Q: How does this 66-residue minibinder sit on its target, large ribosomal subunit protein uL6?

Target: MSRIGNAPIEIPKGLKVKTEGQTIAVEGPKGKLSFDVPEPITFGIENEVITFKRPNDERNVRALHGMARAMTNNMVVGCSVGFKKTLEIIGVGYRAIVKGKNVDLTLGFSHPISYPLPEGVTAEVDKEGKLHLSSADKALLGSVAADIRRYRPPEPYKGKGVRYAGEHIIRKEGKARGKK

Starting design: GEIDMEEILRELREYLEEAKESGDSPEEYMFSYFLYVYQDYKDDLGMSALELMEEFMEVLEEFEKQ

Predicted complex (target, then binder):
């Protein structure tokens, strides 16, 4: 049996978990999320613990089992504590400003960029100019972070651009084609 | 109007590259994209969740061997 899929999920206080058929819905201080568990994976809630069961040990069944547990755990963590991602904006004159539900970016283009934040994602810029994104929805948060980074990914020589916090970008592409 | 599985798998590969760039788990990114595809297209796929996961696992395994 896979230990990941079998690991129980403890429901923290202040979190509401409801199930109907194959749907698990989670509501907490940071938001509401739901997830439809694909058959043949089943689940139960007992003593404020969520567990998942699979009918056999076939590779694809074990993968679905692991997915159900991982995605449900992300909902529990996201709705209770939330997720954060930080983007570093590197370059002279490059910056982000949060205006309402938009992130306005100055990234060296001939025009400013205004990125509309989807529902459930919030942003703030700290004193160092770093962009902090928050959401209960881990996948949505990652998608938003990737979208913003994609406007100006770090260039390979000086690292100018938008990068994930702690990202190491120095990659020589082997473009030194001089005769020597 | 038919589901283009080759396009879905190509998008999955791009999503896995994003996971590496962000320092996140490619497997978890595959799970998220699996749900996106399955929930939106399950009535049109002509595939069970097990069949779709088999396709996705093949891509993940190929990706992790690079």
């Amino acid at each position: 049996m896979s230990r990941i899929g079998n690991a129980p999920i403890e429901i923290p206080k202040g979190l509401k978990v409801k199930t109907e058929g194959q749907t698990i819905a989670v509501e907490g201080p940071k938001g509401k999320l739901s997830f439809d568990v694909p058959e043949p994976i089943t689940f139960g809630i007992e003593n404020e613990v969520i567990t998942f069961k699979r009918p056999n040990d076939e590779r694809n069944v074990r993968a679905l089992h692991g997915m159900a547990r991982a995605m449900t755990n992300n909902m529990v963590v996201g709705c209770s504590v939330g997720f954060k991602k930080t983007l570093e904006i590197i370059g002279v004159g490059y910056r982000a400003i949060v205006k309402g539900k938009n992130v306005d970016l100055t990234l060296g283009f001939s025009h400013p960029i205004s990125y509309p934040l989807p529902e459930g994602v919030t942003a703030e810029v700290d004193k160092e100019g770093k962009l902090h994104l928050s959401s209960a929805d881990k996948a949505l948060l990652g998608s938003v972070a990737a979208d913003i980074r994609r406007y100006r990914p770090p260039e390979p020589y000086k690292g100018k651009g938008v990068r994930y916090a702690g990202e190491h970008i120095i990659r020589k592409e082997g473009k030194a084609r001089g005769k020597k | 109007g038919e589901i283009d599985m080759e396009e879905i798998l190509r998008e999955l590969r791009e999503y896995l590259e994003e996971a590496k760039e962000s320092g996140d788990s490619p497997e978890e990114y595959m799970f998220s994209y699996f749900l996106y595809v399955y929930q939106d297209y399950k009535d049109d796929l002509g595939m069970s969740a097990l069949e779709l996961m088999e396709e996705f696992m093949e891509v993940l395994e190929e990706f992790e061997k690079q």

A: No experimental data stand behind these structures or binding outcomes; all are predictions. The binder's second and third helices lay Phe31, Phe34, Leu35, Leu50 and Met53 over a largely nonpolar patch around target Leu64, Met67 and Met71. Acidic binder residues surround this core, pairing with target Arg59, Lys85, Lys138, Arg149 and Arg150. Each step alters the template, meaning the best design so far, and is judged against it.

Q: Does Gln39Asn make the binder bind the target better?

A: Yes, predicted binding goes up. Gln39, in the binder's second helix, only grazes target Phe35 and Asp36. Asparagine keeps the amide on a shorter side chain and makes no lasting contact, so the contacts don't explain the gain. Asn39 joins the template.

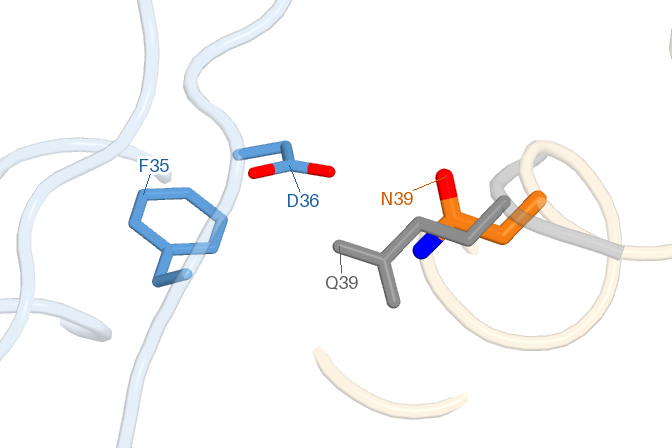
Gln39Asn beside target Phe35 and Asp36, with the old side chain gray, the new one orange and target residues blue. The close-ups each come from a single predicted structure, whose polar contacts are dashed; a bond that most other predictions lack is treated as absent in the text.

Q: Tell me if Asp24Glu compromises binding.

A: No, predicted binding is intact, at about the same level. This residue sits in the loop between the binder's first two helices, and either acid forms a salt bridge with target Lys85. The extra reach seems to add nothing, and the template keeps Asp24.

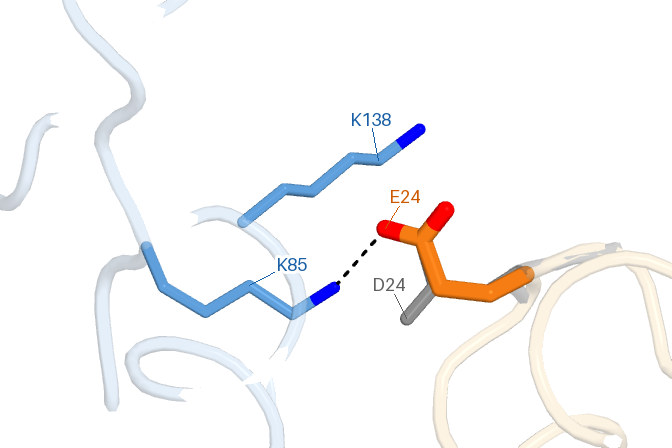
Asp24Glu with target Lys85 and Lys138.

Q: Is Leu35Ala likely to make the binder stickier toward the target?

A: Yes, it is predicted to be stickier. Leu35, in the binder's second helix, rests against target Phe35, Met67 and Met71, and of these alanine keeps only Phe35. Binder Leu50 also loses a backbone hydrogen bond to target Asn60. However, binder Tyr38 now meets target Pro38, and binder Asn39 meets target Asp36. Removing bulk may let this stretch of helix settle closer. Ala35 is carried forward.

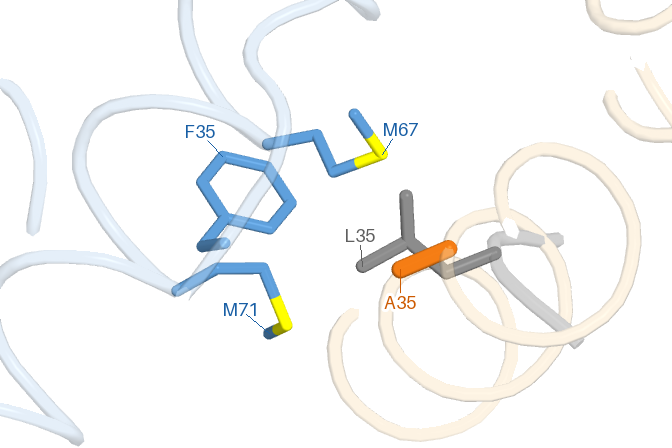
Leu35Ala with target Phe35, Met67 and Met71.

Q: Could Asn39Tyr boost the binder's hold on the target?

A: No, it is expected to reduce binding. Like asparagine, tyrosine lies against target Asp36, and it adds a hydrogen bond to that residue's backbone. The bond from binder Leu50 to target Asn60 also returns. But binder Ala35 parts from target Phe35, and binder Tyr38 from target Pro38. Since asparagine also outdoes glutamine, a compact side chain probably fits better here. Asn39 stays.

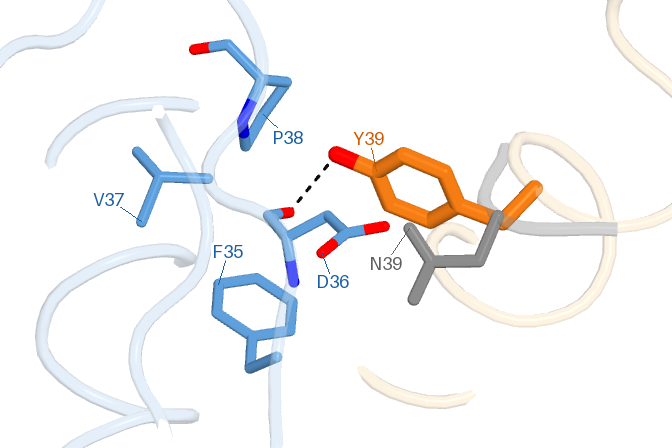
Asn39Tyr with target Phe35, Asp36, Val37 and Pro38.

Q: Can Ser32Met+Glu58Asn be regarded as beneficial for engaging the target?

A: Yes, the pair is predicted to be beneficial. In the binder's second helix, Ser32 hardly reaches target Met71 and Ala139, whereas the longer, nonpolar methionine nestles against both. In its third helix, Glu58 only brushes target Arg59, whereas asparagine forms a hydrogen bond with it. Either change could help, and neither is tried alone. Both enter the template.

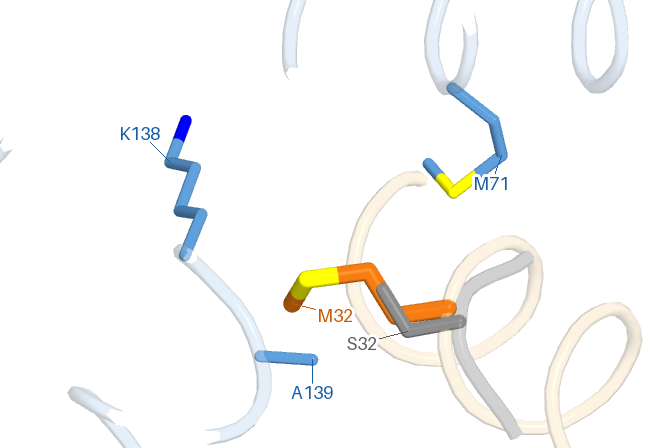
Ser32Met with target Met71, Lys138 and Ala139.

Q: Does Ser22Met improve binding?

A: No, the variant is predicted to bind worse. Ser22, at the end of the binder's first helix, sits against target Tyr164. Methionine keeps that contact and also reaches target Lys85 and Ala146, but neighboring binder Glu21 loses its close fit against target Arg149. The larger side chain may nudge the helix out of place. The template keeps Ser22.

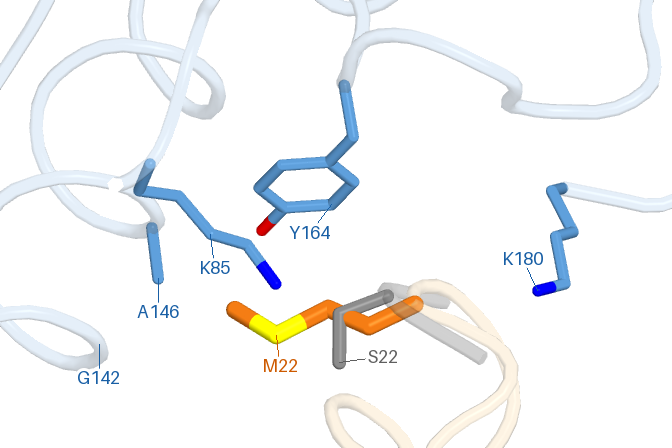
Ser22Met with target residues including Lys85, Ala146 and Tyr164.

Q: Tell me whether Glu18Gln+Met53Phe weakens binding.

A: No, computed binding stays about the same. In the binder's first helix, position 18 trades a salt bridge with target Arg150 for contact with target Ala146. In its third helix, phenylalanine keeps methionine's contacts with target Ala63 and Leu64 but exchanges Asn60 for Met67. Nearby contacts shuffle too: binder Phe34 gains target Pro38, for example, while binder Ala49 loses target Leu64. Gains and losses may cancel, and neither substitution is kept.

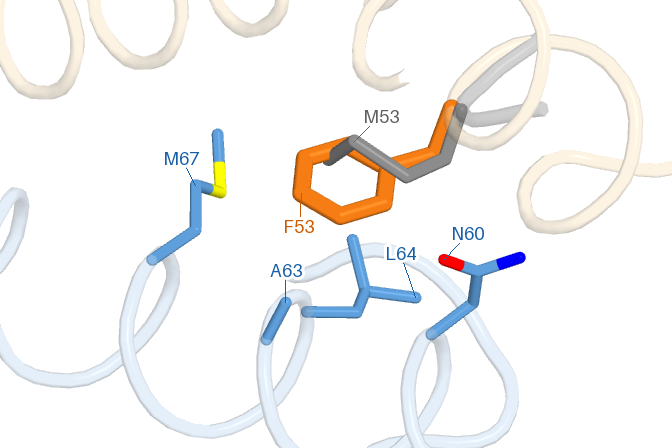
Met53Phe with target Asn60, Ala63, Leu64 and Met67.

Q: Is Ser22Met+Tyr33Phe likely to make the binder stickier?

A: No, it is predicted to be less sticky. Methionine here touches only target Tyr164, as serine does, and binder Glu21 again loses its close fit against target Arg149. Position 33, in the binder's second helix, makes no persistent target contact with either ring. Ser22Met is the likelier cause, since it is also unfavorable alone. The template is unchanged.

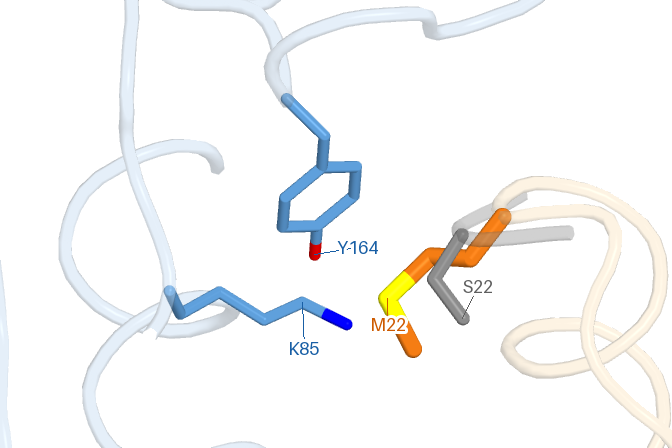
Ser22Met with target Lys85 and Tyr164.

Q: Could Asp24Tyr strengthen the binder's grip?

A: No, it reduces modelled binding. The ring leans on target Lys85 and Lys138 but cannot replace the aspartate's salt bridge to Lys85. Binder Ser22 gains a backbone hydrogen bond to that lysine, yet binder Glu28 loses its hydrogen bond to target Asn74, and binder Glu21 comes near the like-charged target Glu167. As glutamate is tolerated at position 24, negative charge appears to be what matters. Asp24 stays.

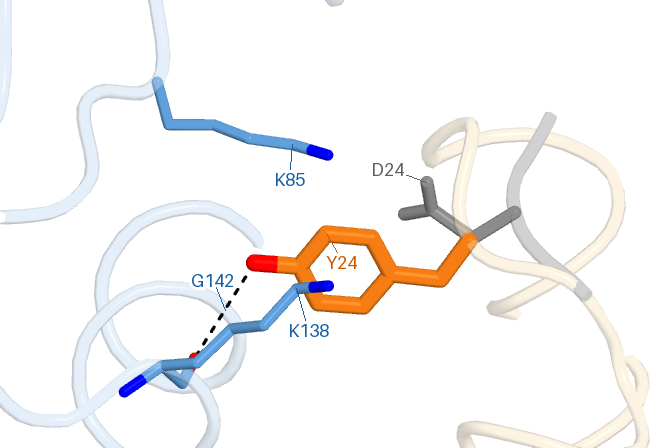
Asp24Tyr with target Lys85, Lys138 and Gly142.

Q: On the current template, can Asp24Glu be considered beneficial?

A: No, it is predicted to be inconsequential, as before. Both acids pair with target Lys85, whose long, flexible side chain can presumably accommodate either length. The template retains aspartate.

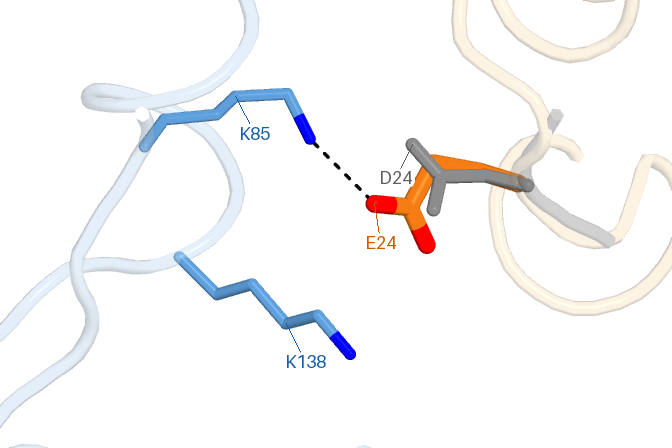
Asp24Glu beside target Lys85 and Lys138.

Q: Does Lys42Arg make the binder bind better?

A: No, predicted binding is far worse. Lys42, in the binder's second helix, forms a salt bridge with target Asp36. With arginine the binder adopts a different pose, in which that residue merely skims target Ala139 and Ser143. The charge is conserved, so arginine's broader tip may fit the original site poorly, though the contacts don't establish why the binder moves. Lys42 stays.

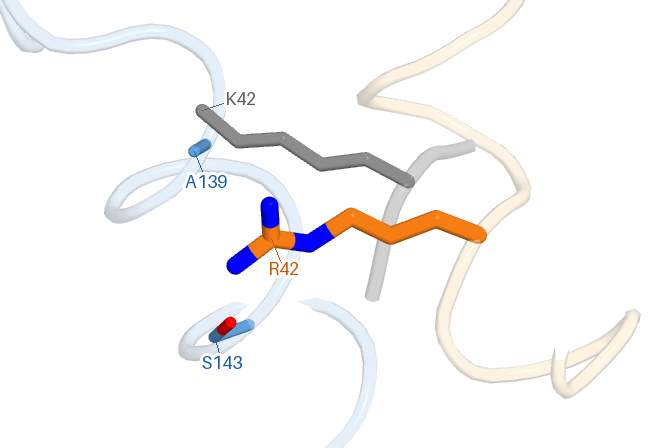
Lys42Arg with target Ala139 and Ser143, the template overlaid on the variant's pose.

Q: Tell me if Glu28Lys compromises binding.

A: Yes, predicted binding is severely compromised. Glu28, early in the binder's second helix, forms a hydrogen bond with target Asn74 and a salt bridge with target Lys138. The lysine variant cannot be placed reliably, so its contacts are unknown. Reversing the charge plausibly turns attraction to that target lysine into repulsion. The template keeps Glu28.

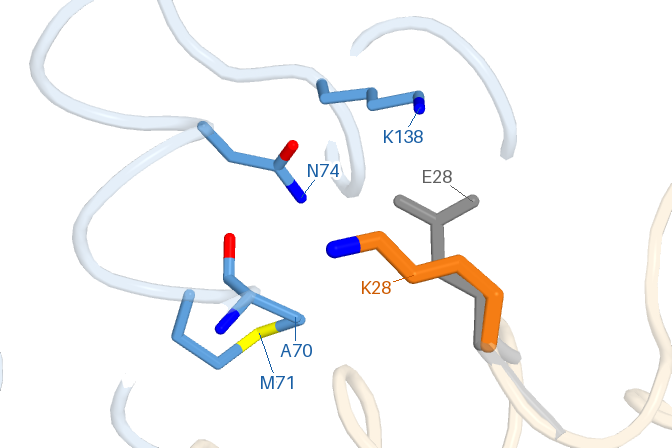
Glu28Lys overlaid on the template's pose, with target Ala70, Met71, Asn74 and Lys138.

Q: Is Glu18Gln alone likely to make the binder stickier?

A: No, binding is expected to be about unchanged. The salt bridge to target Arg150 again gives way to contact with target Ala146, so that bridge seems dispensable. This also suggests that Met53Phe has little effect in the earlier pair. Glu18 remains in the template.

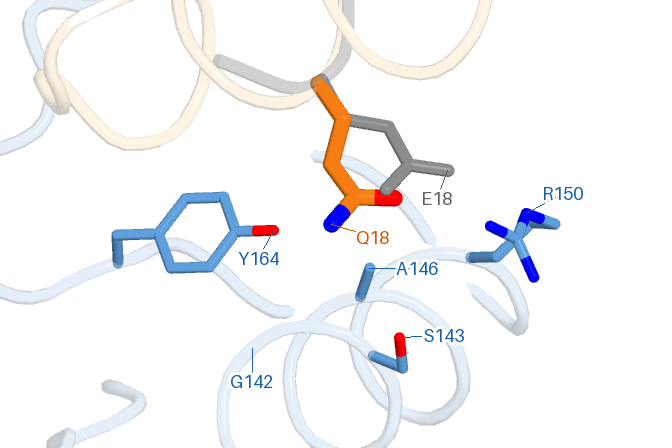
Glu18Gln with target residues including Ala146, Arg150 and Tyr164.

Q: Could Glu54Arg boost binding to the target?

A: No, it sharply reduces predicted binding. Glu54, in the binder's third helix, makes a salt bridge with target Arg59 and a hydrogen bond with target Asn60. With arginine, no trustworthy bound arrangement emerges. A likely reason is that a positive side chain now faces the target's arginine. Glu54 is retained.

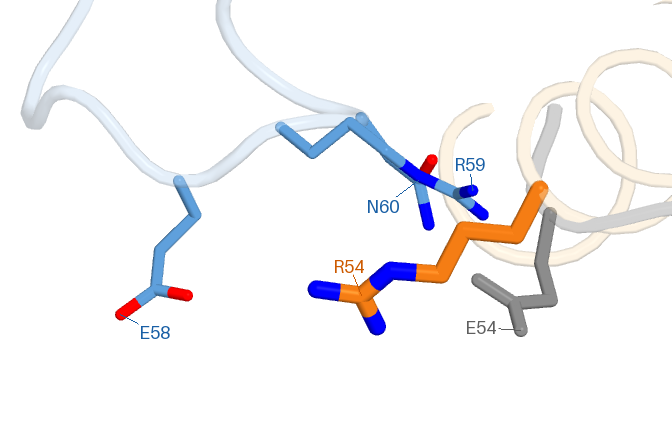
Glu54Arg overlaid on the template's pose, with target Glu58, Arg59 and Asn60.

Q: Can Phe31Ile be regarded as beneficial for target engagement?

A: No, it is predicted to be strongly detrimental. Phe31, in the binder's second helix, lies over target Gly66 and Met67. Isoleucine touches target Met67 and Met71 but leaves the glycine. Binder Glu28 also loses its hydrogen bond to target Asn74, while binder Glu18 picks up target Ala146. Glycine leaves a shallow hollow on a helix, which a flat ring probably covers better than a shorter, branched side chain. Phe31 stays.

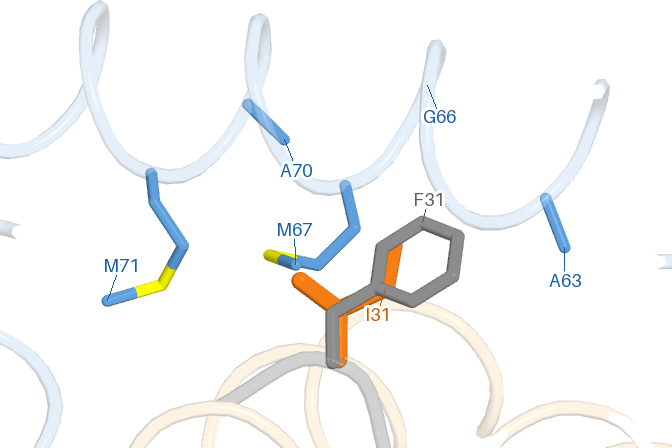
Phe31Ile with target Ala63, Gly66, Met67, Ala70 and Met71.

Q: Which design comes out best overall?

A: The one carrying Ser32Met+Leu35Ala+Gln39Asn+Glu58Asn. It is predicted to bind far better than the starting design, and its interface is modelled with confidence.

Its sequence: GEIDMEEILRELREYLEEAKESGDSPEEYMFMYFAYVYNDYKDDLGMSALELMEEFMNVLEEFEKQ

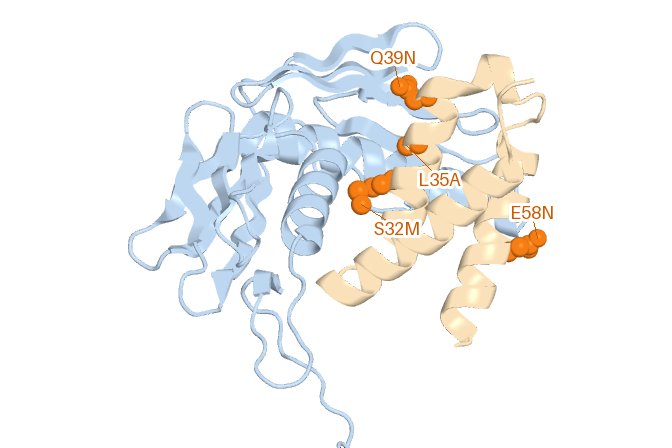
The whole final complex, with the target pale blue, the binder pale orange and side chains that differ from the start as orange spheres.

Q: What does this target want from a binder?

A: The predictions favor a nonpolar core with carefully sized side chains. That means an aromatic ring at binder position 31 over target Gly66, a small residue at binder position 35 and a compact amide at 39. Binder Met32 and Asn58 are favored as a pair. Binder Phe34, Leu50, Met53 and Met57 complete the modelled core, though of these only Met53 is varied.

Around the core, they favor complementary charges: binder Glu28 facing target Lys138, binder Glu54 facing target Arg59, binder Lys42 facing target Asp36, and either acid at binder position 24 facing target Lys85. The charge at binder position 18 seems optional.

They disfavor reversing the binder's charge at 28 or 54, tyrosine at 24 or 39, and methionine at 22. Even the seemingly conservative Lys42Arg and Phe31Ile carry large predicted costs, so shape appears to matter alongside charge and hydrophobicity.